Engineer: The target is a DUF6907 domain-containing protein from Streptomyces: MTWPRSLAIDTVDHGTVVVPEPRWCTGHGWQVTPYLADVTHYSVPVKAAAMTEGHGLVEVMRARISHAPYAVKQPEPYPVVSVSADIHLDLDPAEARQVARALRVAALRLEQIAVEAARLRGGEGR

The starting nanobody is: QVQLQESGGGLVQAGGSLRLSCAVSGITVRLASMYWYRQAPGKQRELVAIINHYGTIRYADSAKGRFTISRDNTKNTVYLQMDNLKPEDTAVYYCNADLLGDPYWGQGTQVTVSS

Co-folded model of the target and the binder:
Amino acid sequence: MTWPRSLAIDTVDHGTVVVPEPRWCTGHGWQVTPYLADVTHYSVPVKAAAMTEGHGLVEVMRARISHAPYAVKQPEPYPVVSVSADIHLDLDPAEARQVARALRVAALRLEQIAVEAARLRGGEGR
Amino acid sequence: QVQLQESGGGLVQAGGSLRLSCAVSGITVRLASMYWYRQAPGKQRELVAIINHYGTIRYADSAKGRFTISRDNTKNTVYLQMDNLKPEDTAVYYCNADLLGDPYWGQGTQVTVSS
């Protein structure tokens, strides 16, 4: 048997509020006194990276399931997949092949998290 | 390796101005939500200003009309322009980045406002 979780969050504009916490949310210790509209739930991240000789570890993608239930300008009634992928590097050919392998892993992991997000939204591929 | 480096703090007379900088490496500031916080002795750390990854800017009431957050995406740097400074603005100011719920903090820079 699983129980719903709630979390007290101190906000700039609404004092302390008690909000429902999805089971996939990893917590809010990273948000120091946010505005209510900015409260965001995030899953554990999925990442993909390559170890390169010249640039060390190169992260090619980071993604999480996310939901901002109180957002005003762009309300999200359902969880979404939030993705960051931003690489701007000069790579030698061996490094380029290392990054290419990481990008293939990134594609697989993004597809997996998209399937999970669809399941959380009720099983439709929205 | 993500690094945030604040600079621009110091001692200033009340009514004066300072510009804080946060130089960022390892992540792109345009893609993160960027924050300034401050912490005075004996007080909890408090939010001062946000520029989020959508470009939306918010200020705490204590900063409105006096402080301006901005970013320079070509220098990967975030700024806090502080005008009409008051002794109650005395604090260590921290730059914070949030990339999809992963926080990164600078070491802080001291701002001291004398009367």
């Amino acid at each position: 048997m699983t129980w719903p979780r709630s979390l007290a969050i101190d906000t700039v504009d609404h004092g302390t509020v008690v909000v429902p916490e999805p089971r996939w949310c990893t917590g809010h210790g990273w948000q120091v006194t946010p505005y209510l509209a900015d409260v965001t739930h995030y899953s554990v991240p999925v990442k993909a990276a390559a170890m390169t000789e010249g640039h060390g570890l190169v992260e090619v993608m980071r993604a999480r399931i996310s939901h901002a239930p109180y957002a005003v300008k762009q309300p999200e009634p359902y969880p979404v997949v939030s993705v960051s992928a931003d690489i701007h590097l000069d790579l030698d050919p061996a490094e380029a092949r290392q990054v290419a392998r990481a990008l293939r892993v990134a594609a697989l992991r993004l597809e997996q998290i998209a399937v999970e997000a669809a399941r959380l939204r009720g099983g439709e591929g929205r | 390796q993500v690094q945030l480096q604040e600079s621009g703090g110091g001692l200033v007379q009340a009514g004066g101005s300072l510009r804080l900088s946060c130089a960022v490496s390892g992540i792109t500031v345009r893609l993160a939500s960027m924050y300034w916080y401050r912490q005075a002795p004996g007080k909890q750390r408090e939010l001062v200003a946000i520029i989020n990854h959508y470009g939306t800017i918010r200020y705490a009431d204590s900063a409105k009309g006096r402080f301006t957050i901005s970013r320079d995406n070509t220098k990967n740097t975030v700024y806090l322009q502080m005008d009409n400074l008051k002794p109650e603005d005395t604090a260590v100011y921290y730059c914070n980045a949030d990339l999809l719920g992963d926080p990164y903090w600078g070491q802080g820079t001291q701002v001291t406002v004398s009367s």

Analyst: Every structure and binding effect here is a computational prediction, not a measurement.

Engineer: Numbering each chain sequentially, what comes of binder Arg58 to Phe with Leu99 to Arg?

Analyst: Arg58, in CDR2, rests against target Tyr35 and forms a salt bridge with Asp38. Leu99, in CDR3, grazes target Arg62 and Ser84. The pair is predicted to weaken binding. No reliable pose emerges, but a lost salt bridge and added positive charge near target Arg62 are plausible causes. The starting design remains the reference.

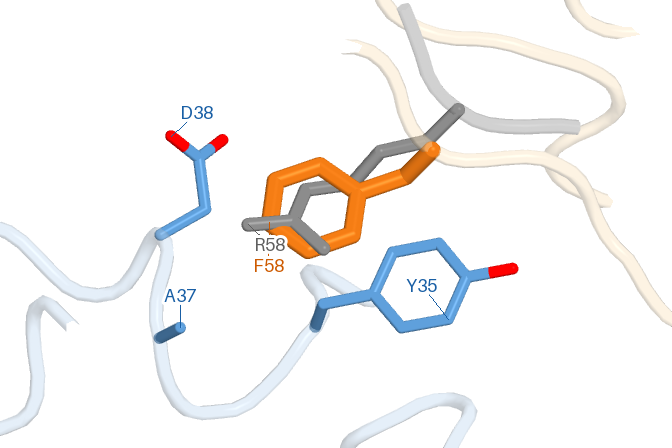
Arg58 to Phe, with the old side chain gray, the new one orange, and target Tyr35, Ala37 and Asp38 blue. Only one of the repeated predictions is pictured each time, with dashes for its possible hydrogen bonds; the discussion ignores those that don't recur across predictions.

Engineer: What about Tyr54 to Lys with Leu100 to Ile?

Analyst: Tyr54, in CDR2, brushes target Gln74. Leu100, in CDR3, lies against target Arg62, Ser82, Val83 and Ser84, its backbone hydrogen-bonded to Arg64. This variant is expected to be a stronger binder and becomes the reference. Ile100 keeps the backbone bond and contacts target Tyr42, Arg62, Ala63 and Ser82, while Lys54 just reaches target Glu76. Better shape fit or charge attraction could be responsible.

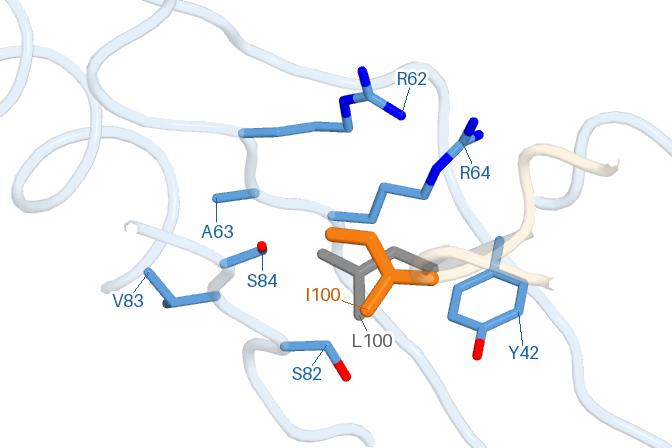
Leu100 to Ile among target Tyr42, Arg62, Ala63, Arg64 and Ser82.

Engineer: And Leu99 to Trp with Gly101 to Trp?

Analyst: Leu99 has only its light contacts, and Gly101, also in CDR3, skims target Trp30, Tyr42 and Arg64. The substitutions are predicted to weaken binding greatly. The pose is uncertain; perhaps two large rings cannot fit there.

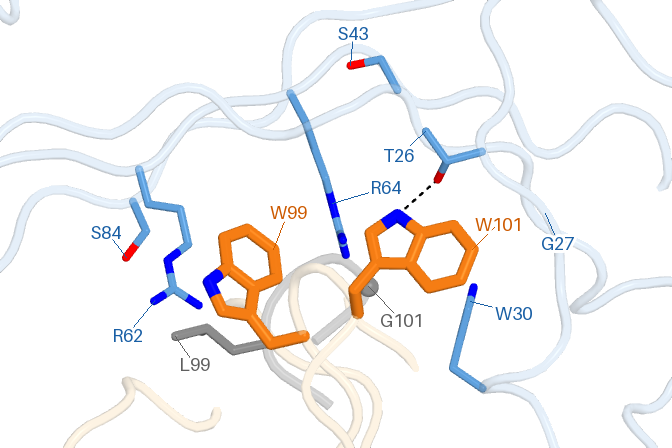
Leu99 to Trp and Gly101 to Trp near target Trp30, Arg62, Arg64 and Ser84.

Engineer: How does Gly101 to Phe with Asp102 to Gln fare?

Analyst: Next to that glycine, Asp102 forms salt bridges with target Arg62 and Arg64. A much weaker binder is expected. Without a dependable pose, crowding and the lost negative charge are only possible explanations.

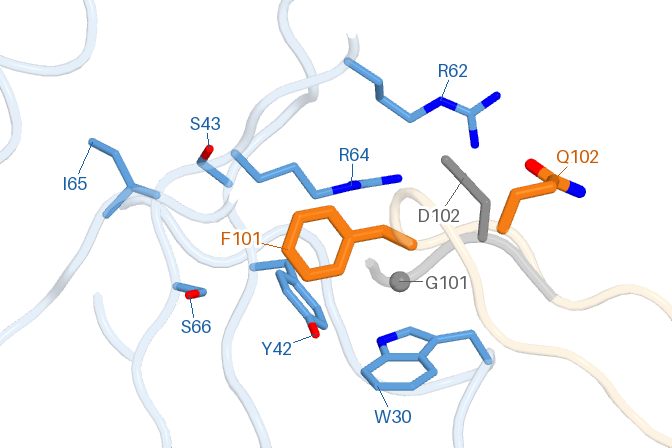
Gly101 to Phe and Asp102 to Gln, overlaid on the reference pose near target Trp30, Tyr42, Arg62 and Arg64.

Engineer: What happens with Leu31 to Gln and Gly101 to Ser?

Analyst: Leu31, in CDR1, leans on target Asp86, while Gly101 makes only glancing contact. This pair is predicted to weaken binding sharply. Gln31 hydrogen-bonds to target Ser84 and Ser101 to the target's His28 backbone, but binder Tyr37 loses its bond to target Val32, and binder Leu47 leaves target Val12. Even a small side chain at 101 may shift the binder, though Gln31 could contribute.

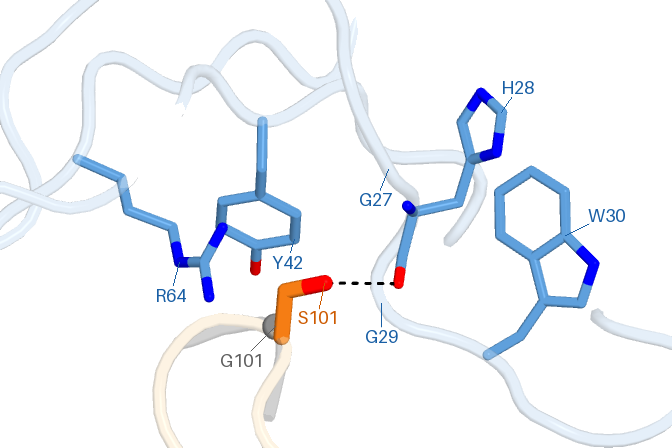
Gly101 to Ser beside target His28, Trp30, Tyr42 and Arg64.

Engineer: And Leu99 to Glu with Gly101 to Ile?

Analyst: The old residues sit lightly against target Arg62 and Arg64, respectively. The variant is expected to be a far weaker binder, with no trustworthy pose. Glutamate should suit the nearby arginine, so replacing glycine seems the likelier problem.

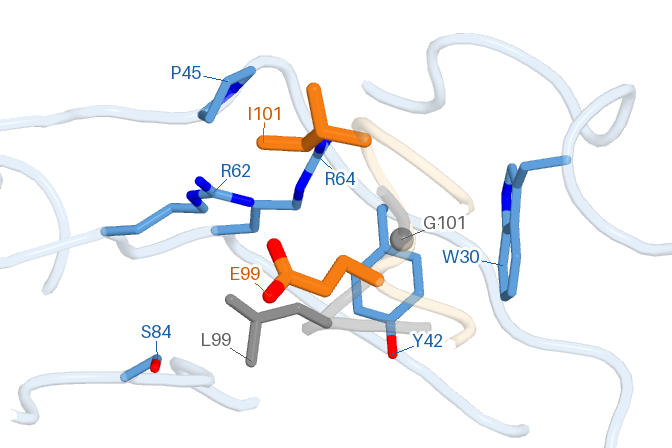
Leu99 to Glu and Gly101 to Ile, overlaid on the reference pose near target Trp30, Tyr42, Arg62 and Arg64.

Engineer: What about Tyr59 to Phe with Asp102 to Glu?

Analyst: Tyr59, in CDR2, hydrogen-bonds through its backbone to target Tyr35, and Asp102 bridges the two target arginines. Predicted binding is about unchanged, so the reference stays. Phe59 keeps the backbone bond, and Glu102 pairs with target Lys47 and Arg62. This basic patch apparently accepts either acid.

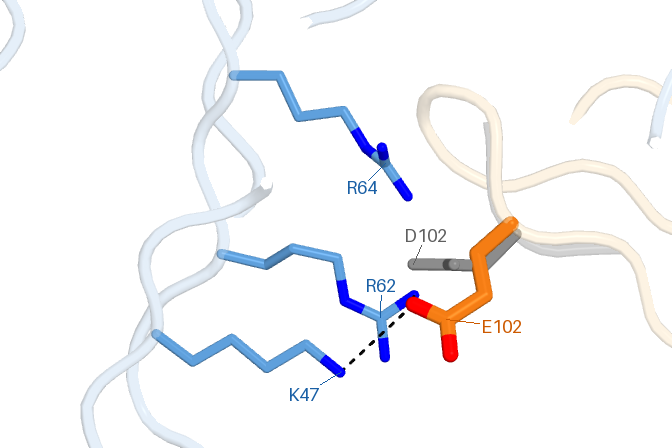
Asp102 to Glu with target Lys47, Arg62 and Arg64.

Engineer: How about Arg58 to Ser with Leu99 to Met?

Analyst: Arg58 engages target Tyr35 and Asp38, while Leu99 grazes target Arg62 and Ser84. Binding is predicted to weaken greatly. Met99 touches as lightly as leucine does, but Ser58 has no lasting contact, which points to the loss of arginine's reach and charge.

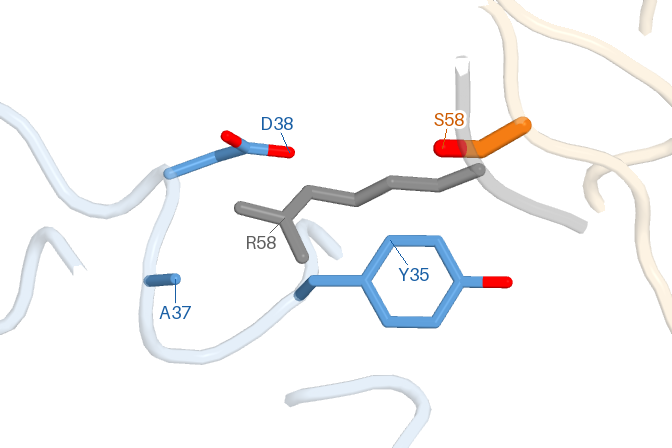
Arg58 to Ser with target Tyr35, Ala37 and Asp38.

Engineer: And Arg58 to Tyr with Asp102 to Glu?

Analyst: Both old residues form salt bridges, Arg58 to target Asp38 and Asp102 to target Arg62 and Arg64. This variant is expected to be a weaker binder. Tyr58 still meets target Tyr35 and Asp38, without the salt bridge, while Glu102 pairs with target Lys47 and Arg64. Since Glu102 appears tolerated alongside Phe59, the missing positive charge is the likelier cause.

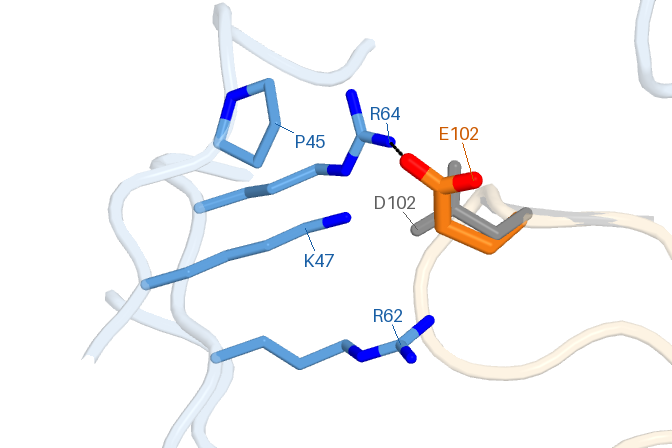
Asp102 to Glu near target Pro45, Lys47, Arg62 and Arg64.

Engineer: What comes of Ile100 to Val with Tyr104 to His?

Analyst: Ile100 nestles among target Tyr42, Arg62, Ala63 and Ser82, and Tyr104, in CDR3, hydrogen-bonds to target Arg62. The prediction is a much weaker binder. Val100 keeps the backbone bond but packs against only target Tyr42 and Arg64, and His104 makes no stable contact. The smaller side chains probably leave this surface underfilled.

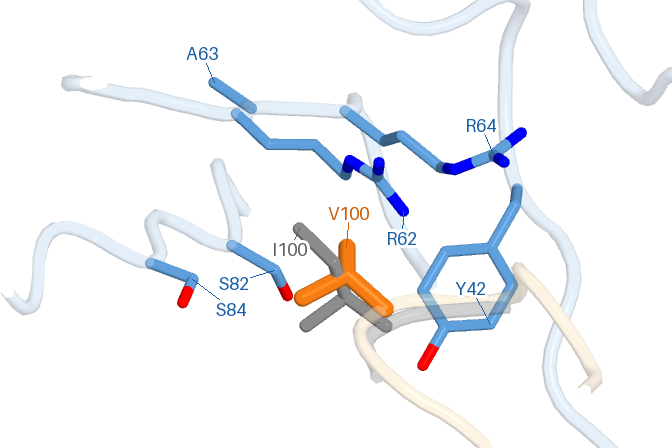
Ile100 to Val among target Tyr42, Arg62, Arg64 and Ser82.

Engineer: What about Asp98 to Trp with Ile100 to Met?

Analyst: Asp98, in CDR3, lies against target Trp30, and Ile100 occupies the patch around target Tyr42 and Ser82. These substitutions are predicted to weaken binding severely. No convincing pose is available, so contacts cannot explain why.

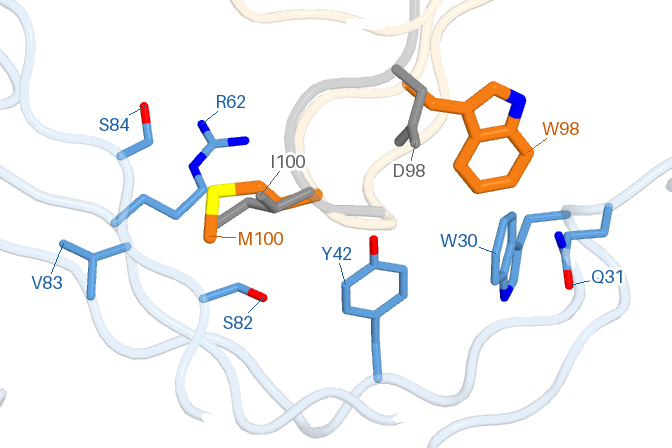
Asp98 to Trp and Ile100 to Met near target Trp30, Tyr42, Arg62 and Ser82.

Engineer: And Arg58 to Ile with Leu99 to Asp?

Analyst: Arg58 holds target Tyr35 and Asp38, and Leu99 brushes target Arg62 and Ser84. A weaker binder is expected. Asp99 gains a salt bridge to target Arg62 and a hydrogen bond to Ser84, but Ile58 retains only target Tyr35. Binder Tyr104 and Leu31 also lose their contacts with target Arg62 and Asp86, respectively. The losses seem to outweigh the gains.

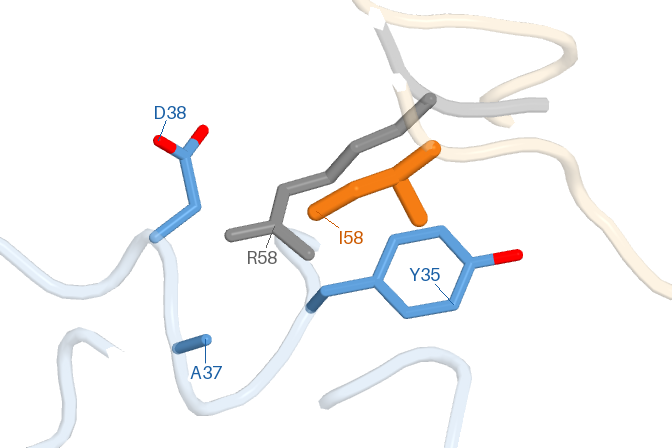
Arg58 to Ile with target Tyr35, Ala37 and Asp38.

Engineer: How does Thr56 to Glu with Tyr59 to Gln fare?

Analyst: Thr56, in CDR2, has no consistent target contact, and Tyr59 bonds through its backbone to target Tyr35. The pair is predicted to strengthen binding, making this the reference. Gln59 keeps that bond, and Glu56 rests on target Lys73, though close to the like charge of Asp38. Binder Asn52 gains a hydrogen bond to target Asp38, and binder Lys54 bonds with target Lys73. CDR2 may be better seated overall, but neither substitution can be credited alone.

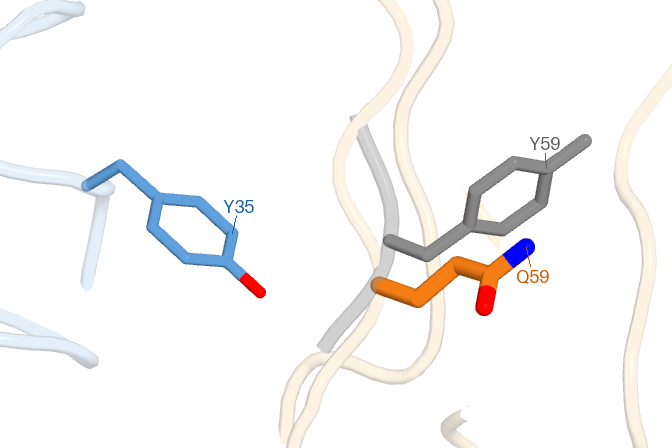
Tyr59 to Gln beside target Tyr35.

Engineer: What happens with Leu31 to Asn and Tyr104 to Trp?

Analyst: Leu31 touches target Asp86, and Tyr104 hydrogen-bonds to target Arg62. The variant is expected to be a stronger binder and takes over as the reference. Asn31 hydrogen-bonds to target Asp86. Trp104 only grazes target Arg62, against which binder Leu99 now settles, and binder Lys54 loses its bonds to target Lys73. A polar partner plausibly suits Asp86 better, although that effect is not isolated.

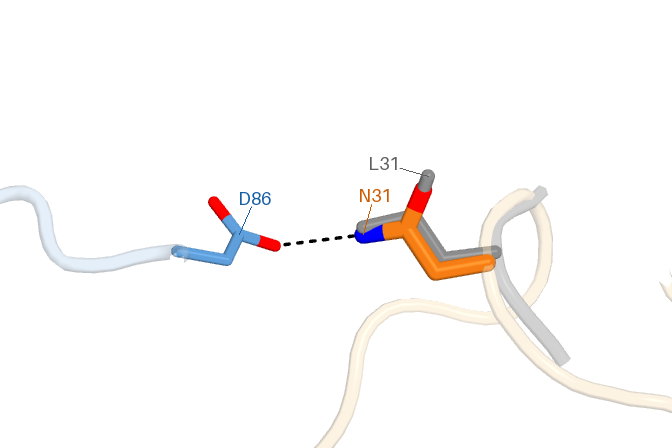
Leu31 to Asn beside target Asp86.

Engineer: And Thr28 to Ser with Gly101 to Asp?

Analyst: Thr28, in CDR1, hydrogen-bonds to target Asp86, and Gly101 skims target Trp30, Tyr42 and Arg64. Binding is predicted to weaken greatly, and the pose is unresolved. As with the other Gly101 replacements, the loop may need glycine's small size or backbone flexibility.

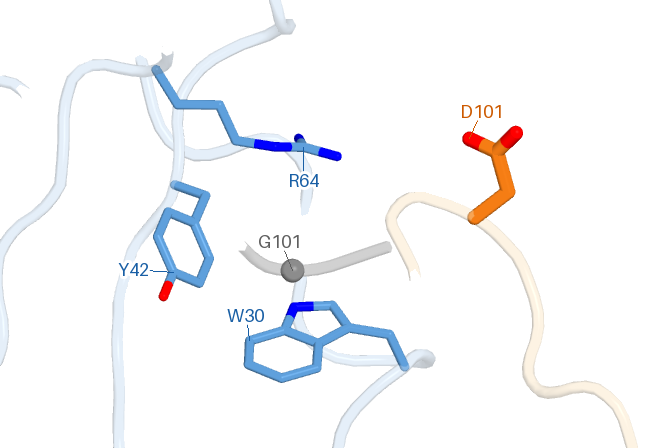
Gly101 to Asp, overlaid on the reference pose near target Trp30, Tyr42 and Arg64.

Engineer: Which design comes out best?

Analyst: The one carrying Tyr54 to Lys, Leu100 to Ile, Thr56 to Glu, Tyr59 to Gln, Leu31 to Asn and Tyr104 to Trp. It has a confidently modelled interface and is expected to be a far stronger binder than the start.

Its sequence is: QVQLQESGGGLVQAGGSLRLSCAVSGITVRNASMYWYRQAPGKQRELVAIINHKGEIRQADSAKGRFTISRDNTKNTVYLQMDNLKPEDTAVYYCNADLIGDPWWGQGTQVTVSS

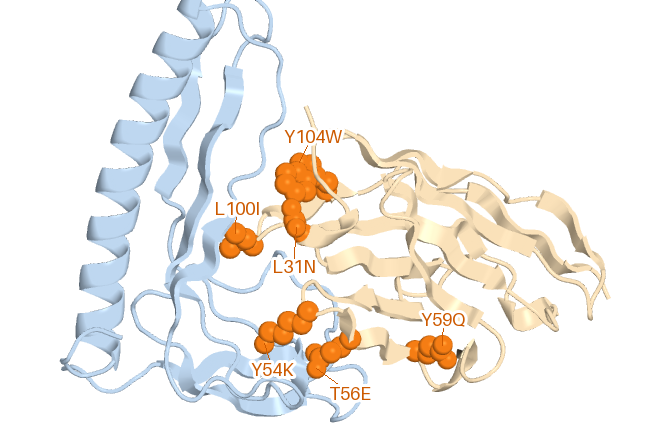
The final complex, with the target pale blue, the binder pale orange and side chains that differ from the start as orange spheres.

Engineer: What does this target want from a binder?

Analyst: In CDR3, the predictions favor hydrophobic Ile100 against target Tyr42 and the Ser82 to Ser84 strand, glycine at 101, and an acid at 102 facing target Arg62 and Arg64. In CDR2, they favor long, positive Arg58 across target Tyr35 and Asp38, supported by binder Asn52, Lys54 and Glu56 at target Asp38, Glu76 and Lys73, respectively. In CDR1, polar Thr28 and Asn31 serve target Asp86. Framework Tyr37, Leu47 and Trp105, never varied here, cover target Val12, Val32 and Tyr35.

The predictions argue against replacing Arg58 or Gly101, shrinking positions 100 and 104 together, or adding large rings at 98, 99 or 101. Because every substitution comes paired with another, these single-position preferences remain inferences.